The target is peptidyl-prolyl cis-trans isomerase.

Target sequence: MVNPTMFNISMDGEPLGSISFKLFADKVPKMAENFHALSIGEKGLGYKGSCFHRIILGFMCQGGDFTCHDGTGGRSICGEKFDDEGFILKHTGPGILSTANAGPNTNGSEFFTCTAKTEWLDGKHMVSGKLKEGMNIVEAMRHFGSRNGKTSKKITTADCGQI

Starting minibinder sequence: SRRLRRIFRELIELVEEMIEELKERGDEDDKLLIELLEDAVEDVKESDDDDEKKRLFSDARFDVVNFFPDASSKKRKEELFRKIREANRLP

Backbone model:
Amino acid sequence: MVNPTMFNISMDGEPLGSISFKLFADKVPKMAENFHALSIGEKGLGYKGSCFHRIILGFMCQGGDFTCHDGTGGRSICGEKFDDEGFILKHTGPGILSTANAGPNTNGSEFFTCTAKTEWLDGKHMVSGKLKEGMNIVEAMRHFGSRNGKTSKKITTADCGQI
Amino acid sequence: SRRLRRIFRELIELVEEMIEELKERGDEDDKLLIELLEDAVEDVKESDDDDEKKRLFSDARFDVVNFFPDASSKKRKEELFRKIREANRLP
């Protein structure tokens, strides 16, 4: 199976704290491996140094675009977009780790972690994990978000890996 | 450029029309999208930074297509995408 991942979050270069994710490799194995590989820097690619470019109050924190840094880029560990594996897991509330996409079968590297229940996304975005530790850090990140998602400080993954 | 400013005005109008259609339907599930689009339009109108405007419209498209895929018609989504691509090709 896949070890939990850890992200050390900074705000304008200052440490904010750490968050960690448990990945649901038994339900979404390809997505879990993709997220894990990008978290540990496999093939020299991944989330280290990337930002949470969009933090929408009452909804989620979005990141994972390590190529364009604005939601228009990113790539899977294998280089190509990949298919949805199923939608068995639901967006049940805060702490859900889910995939951002551009429609069916367009998974890459972008992800979001929910700060609310987002049930309308069920069947459209793959739930890939959940926050294991650091909900207080995610809540602190929200202070630098906004209603339309623009961030007031640069929120970055200063370092990341596996536990 | 004058062409880019014209496209931004057209995009504002398009998103405002989408907002009014959502409000007219009155679906509670669209409330967050309405707020996101209204805030985006407000921010675009107040901004003097063309790159910020491009980002704001890109986020609006992402919301309409990805986070709320059932809220708007295919025609509206296609029109929004086309105009945003046109804007992004200009400096």
């Amino acid at each position: 199976m896949v070890n939990p991942t850890m992200f050390n979050i900074s705000m304008d270069g200052e440490p904010l704290g750490s968050i960690s994710f448990k990945l649901f490799a038994d339900k979404v194995p390809k997505m879990a491996e993709n997220f894990h590989a990008l978290s540990i820097g496999e093939k020299g690619l991944g989330y280290k140094g990337s930002c949470f470019h969009r933090i929408i109050l009452g909804f989620m924190c979005q990141g994972g675009d390590f190529t364009c840094h604005d939601g228009t880029g990113g790539r899977s560990i294998c280089g190509e977009k990949f298919d949805d594996e199923g939608f068995i897991l639901k967006h049940t509330g805060p702490g859900i780790l889910s995939t951002a996409n551009a429609g069916p079968n367009t998974n890459g590297s972008e992800f979001f972690t929910c700060t609310a229940k987002t049930e309308w996304l069920d069947g459209k975005h793959m739930v890939s994990g959940k926050l294991k530790e650091g909900m207080n850090i995610v809540e602190a990140m929200r202070h630098f978000g906004s209603r339309n998602g623009k961030t007031s400080k640069k929120i970055t993954t200063a370092d990341c890996g596996q536990i | 450029s004058r062409r880019l400013r014209r496209i931004f005005r057209e995009l504002i109008e398009l998103v405002e029309e989408m907002i009014e259609e959502l409000k007219e339907r009155g679906d509670e599930d669209d409330k967050l999208l309405i707020e996101l689009l209204e805030d985006a339009v407000e921010d675009v109108k107040e901004s003097d930074d063309d790159d910020e405007k491009k980002r704001l419209f890109s986020d609006a498209r992402f919301d309409v297509v990805n986070f709320f895929p059932d809220a708007s018609s295919k025609k509206r989504k296609e029109e929004l995408f086309r105009k945003i691509r046109e804007a992004n090709r200009l400096p």

All structures, and all judgments of whether a mutation raised, lowered or preserved binding, were computed rather than measured.

## Variant 1: E52A and F68I

In the starting binder, E52 on helix 3 formed a salt bridge with target K150, and F68 in the following loop lay against target W120. The E52A/F68I variant was predicted to perform far worse than this baseline. No reliable bound structure emerged, so the loss of the charge pair could not be separated from that of the aromatic ring.

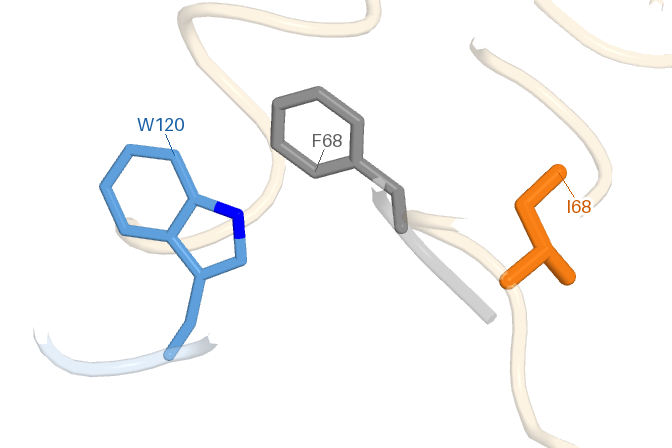
F68I beside target W120, with the variant overlaid on the earlier pose (old side chain gray, new orange, target residues blue). Each close-up shows one of several predicted models, with close polar atoms joined by dashes; the text follows the consensus of the predictions, so the two can differ.

## Variant 2: E35R and N66S

Binder E35, on helix 2, grazed target R147, while N66, on helix 3, hydrogen-bonded to the backbone of target N101 and G103. Here E35R and N66S raised predicted binding, and the variant became the baseline.

The binder shifted, with R35 bonding to the backbone of target R147 despite their like charges, and S66 to target K124 and H125. The smaller serine may have eased this repositioning, which also brought binder F62 against target F59.

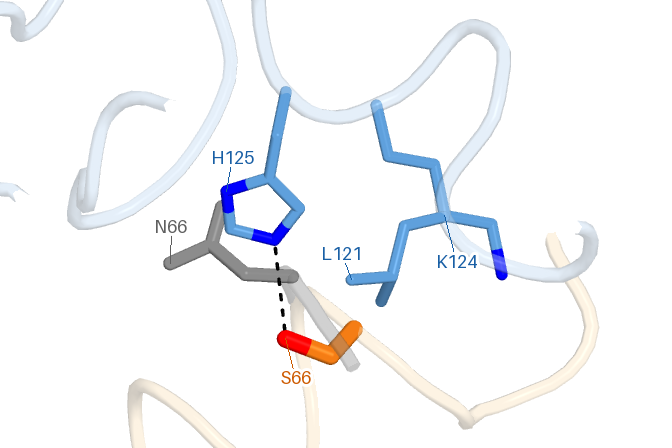
N66S with target L121, K124 and H125, the old binder overlaid on the new pose.

## Variant 3: D59T and F62Y

On binder helix 3, D59 formed a salt bridge with target R54, and F62 nestled among target residues including F59, M60 and F112. The predicted outcome for D59T and F62Y was a gain, and both were carried forward.

The pose moved again. T59 only brushed target R54, while Y62 traded the old packing for a hydrogen bond to target Q62. That bond may have helped, and the salt bridge at 59 appeared dispensable.

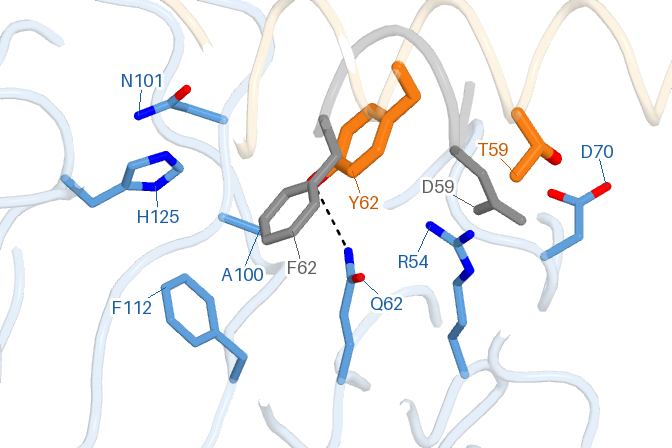
F62Y and D59T with target residues including R54, Q62 and F112.

## Variant 4: T59L and S66N

Binder T59 made little contact with target R54, and S66 now hydrogen-bonded to the backbone of target N101. After T59L and S66N, modelled binding deteriorated, so the baseline stood.

L59 leaned on target R54, but N66 lacked the bond to N101. Together with variant 2, this suggested that serine suited position 66 better, although neither comparison isolated it.

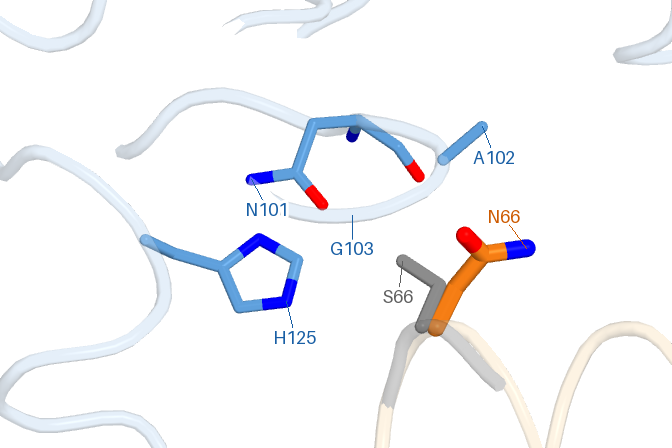
S66N with target N101, A102, G103 and H125.

## Variant 5: R35P and Y62F

Binder R35 bonded to the backbone of target L57 and R147, and Y62 to target Q62. In the predictions, the R35P/Y62F variant looked like a far worse binder than the baseline and was dropped.

It had no dependable pose. Both mutations removed hydrogen-bonding groups, and proline, lacking a backbone NH, probably also disturbed helix 2.

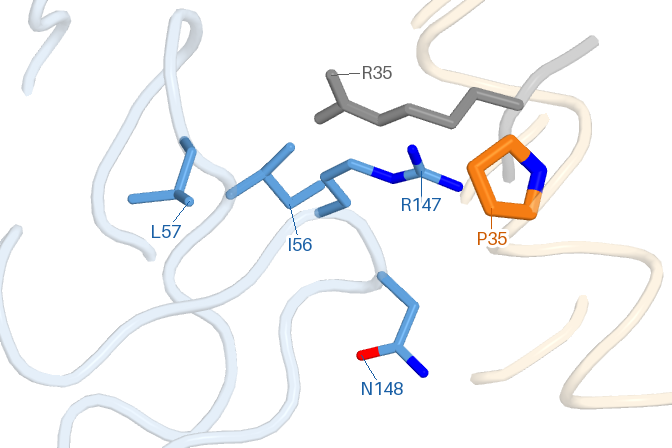
R35P with target I56, L57, R147 and N148.

## Variant 6: L32I and F67Y

Binder L32, on helix 2, rested on target F59. F67, at the end of helix 3, filled a largely hydrophobic pocket lined by target F59, M60, Q62, F112 and H125. The L32I/F67Y variant was predicted to perform far worse and was set aside.

Its placement was uncertain. The added hydroxyl may have been costly to bury, or isoleucine's branching may have fitted the helix poorly.

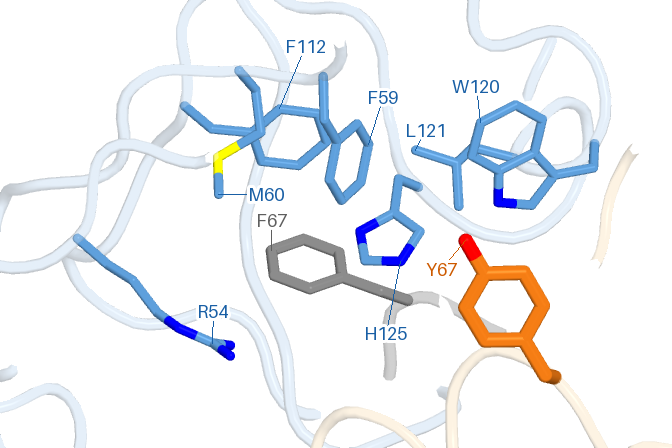
F67Y overlaid on the earlier pose, with target residues including F59, M60 and F112.

## Variant 7: D63G and F68R

Binder D63, on helix 3, paired with target R54, and F68 lay on target W120. Here D63G and F68R sharply lowered expected binding, leaving the baseline unchanged.

No credible complex was obtained. Glycine removed a charge partner and may have loosened the helix, while arginine put a positive charge near target K124.

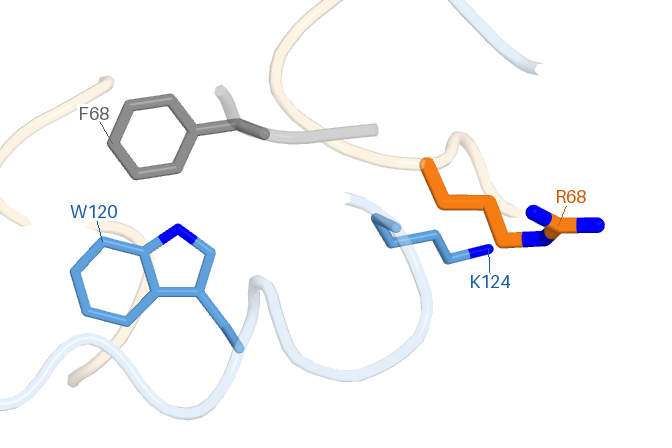
F68R overlaid on the earlier pose, with target W120 and K124.

## Variant 8: D39E and D43H

On binder helix 2, D39 formed a salt bridge with target R147, and D43 skimmed target N148. The computed outcome for D39E and D43H was a gain, making this the new baseline.

E39 kept the bridge and also reached target N148, plausibly through its extra methylene. H43 remained peripheral, so its contacts explained little.

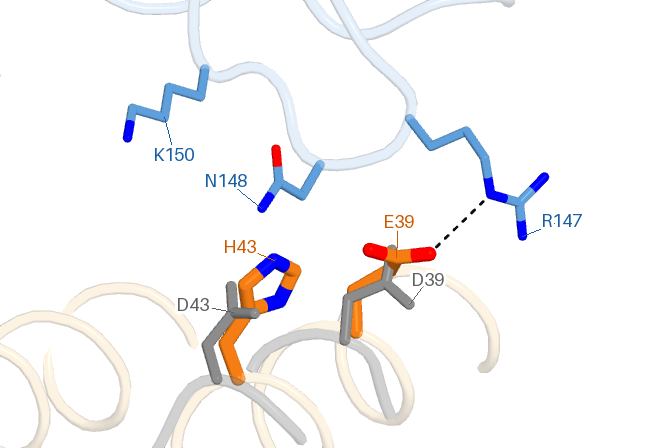
D39E and D43H with target R147, N148 and K150.

## Variant 9: Y62H and F67Y

Binder Y62 hydrogen-bonded to target Q62, and F67 occupied the hydrophobic pocket. After Y62H and F67Y, predicted binding deteriorated greatly, and neither was kept.

H62 bonded to the backbone of target N101, while Y67 stayed in the pocket and took over the bond to target Q62. These new bonds may not have repaid the cost of stripping water from the buried hydroxyl.

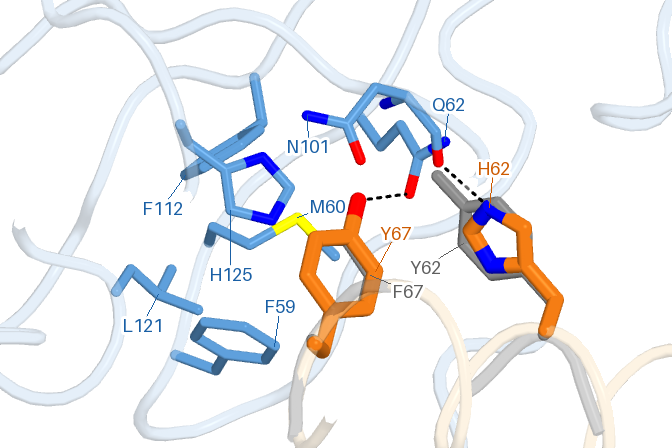
F67Y and Y62H with target residues including M60, Q62 and N101.

## Variant 10: D29R and R35Y

On binder helix 2, D29 sat near the like-charged target E119, and R35 bonded to the target backbone at L57 and R147. The D29R/R35Y variant looked, computationally, far worse than the baseline and was discarded.

R29 found no steady partner. Y35 lay on target R147 and N148 without the backbone bonds, and binder E39 lost its salt bridge. The ring probably disrupted this polar network.

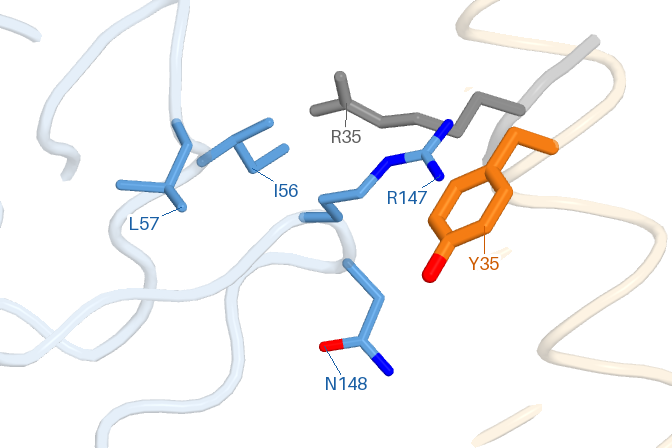
R35Y with target I56, L57, R147 and N148.

## Variant 11: D63V and F68Y

Binder D63 was salt-bridged to target R54, and F68 touched target W120. The D63V/F68Y variant was predicted to perform far worse than the baseline, which was retained.

The binder docked differently, with V63 on target F59 and Y68 making no lasting contact. The two original interactions may have helped fix its orientation.

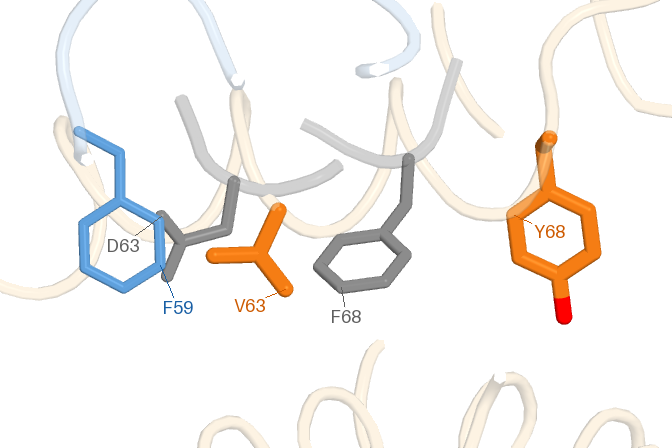
D63V and F68Y with target F59, the old binder overlaid on the new pose.

## Variant 12: T59W, F67R and P69K

Binder T59 grazed target R54, F67 filled the pocket, and P69 in the loop rested on target K124. Here T59W, F67R and P69K greatly lowered predicted binding and were not adopted.

No trustworthy pose resulted. A charge in the hydrophobic pocket was the likeliest cause, though K69 could also have repelled target K124.

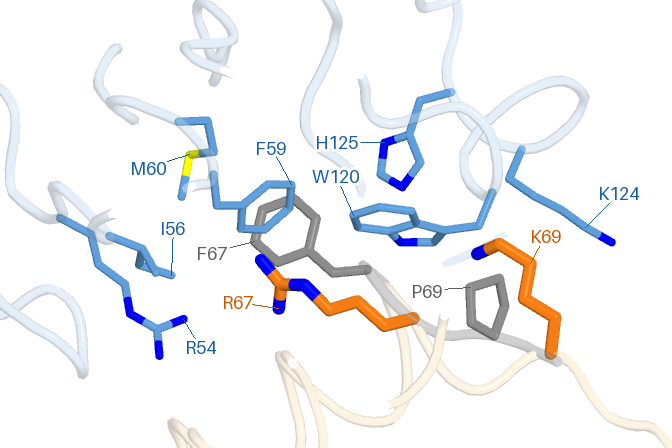
F67R and P69K overlaid on the earlier pose, with target residues including F59, M60 and K124.

## Variant 13: R35E, D63V and L90N

Binder R35 bonded to the target backbone, D63 paired with target R54, and L90, near the C-terminus, had no steady target contact. The predicted outcome for R35E, D63V and L90N was a large loss, so the baseline remained.

The binding mode was unresolved. Glutamate cannot donate hydrogen bonds to backbone carbonyls and valine cannot form a salt bridge, so either may have contributed.

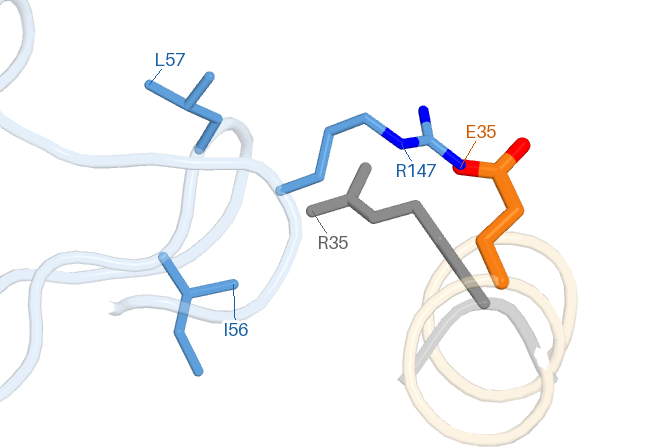
R35E overlaid on the earlier pose, with target I56, L57 and R147.

## Variant 14: D29N and F68Y

Binder D29 lay near target E119, and F68 against target W120. After D29N and F68Y, modelled binding deteriorated steeply, and the variant was dropped.

It could not be placed with confidence. Neutralizing D29 should have eased repulsion, so suspicion fell on Y68, which variant 11 shared.

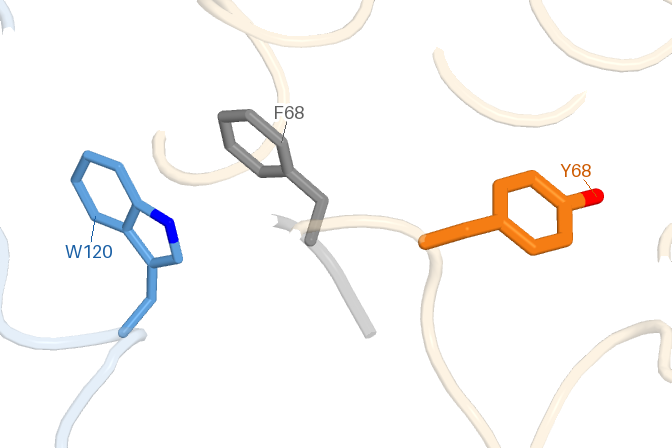
F68Y overlaid on the earlier pose, with target W120.

## Variant 15: R35Q, S58T and T59W

Binder R35 bonded to the backbone of the like-charged target R147, S58 on helix 3 had no steady partner, and T59 only brushed target R54. In the predictions, the R35Q/S58T/T59W variant looked like a better binder and became the baseline.

Q35 kept that backbone bond without the repulsion, and T58 met target T72. W59 spread across target H53, R54, G149 and K150 and bonded to the backbone of target D70. Binder E52 regained its bridge to target K150, while Y62 exchanged its bond to target Q62 for packing on A102. The broad indole contact probably helped, which suggested that W59 had not caused the loss in variant 12.

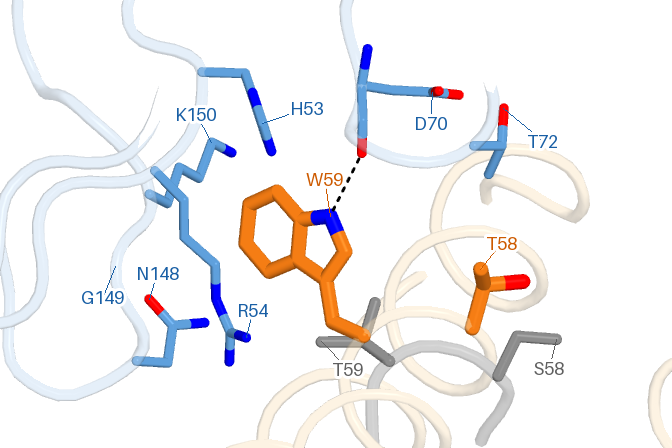
T59W and S58T with target residues including H53, R54, T72 and K150.

## Variant 16: E39D and F67Y

Binder E39 paired with target R147 and touched N148, while F67 sat in the pocket. The E39D/F67Y variant was predicted to perform far worse than the baseline and was not kept.

D39 held the bridge but lost its packing. Y67 bonded to target Q62 but lost contact with M60 and its backbone bond to W120. Every F67Y variant had fared poorly, implicating the hydroxyl, although it was never tested alone.

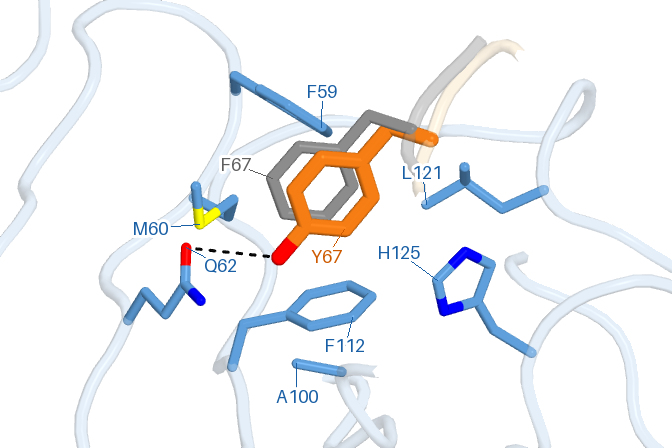
F67Y with target residues including M60, Q62 and F112.

## What the predictions favored

Variant 15 was the best overall, with a confidently modelled interface and predicted binding far better than at the start.

Final sequence: SRRLRRIFRELIELVEEMIEELKERGDEDDKLLIQLLEEAVEHVKESDDDDEKKRLFTWARYDVVSFFPDASSKKRKEELFRKIREANRLP

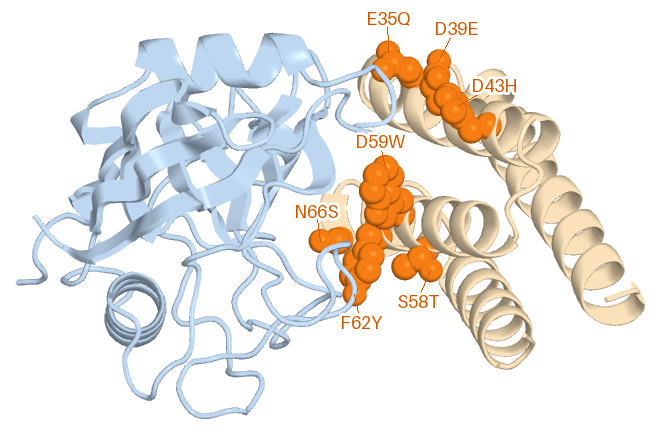
The final complex, with the target pale blue, the binder pale orange and side chains differing from the start as orange spheres.

Mutations always came in groups, so preferences at single positions remained inferences. The predictions favored a nonpolar core: binder F67 in the pocket of target F59, M60, F112, L121 and H125, with F68 and L32 against target W120.

Along binder helix 3, they favored a broad aromatic at 59 and an acid at 63, both meeting target R54, with tyrosine at 62 and a small hydrogen-bonding serine at 66. On helix 2, they favored a flexible hydrogen-bond donor at 35 and the reach of glutamate at 39, facing target R147 and N148.

They disfavored a hydroxyl or charge at 67, each replacement tried for F68, loss of the acid at 63, and proline, tyrosine or glutamate at 35.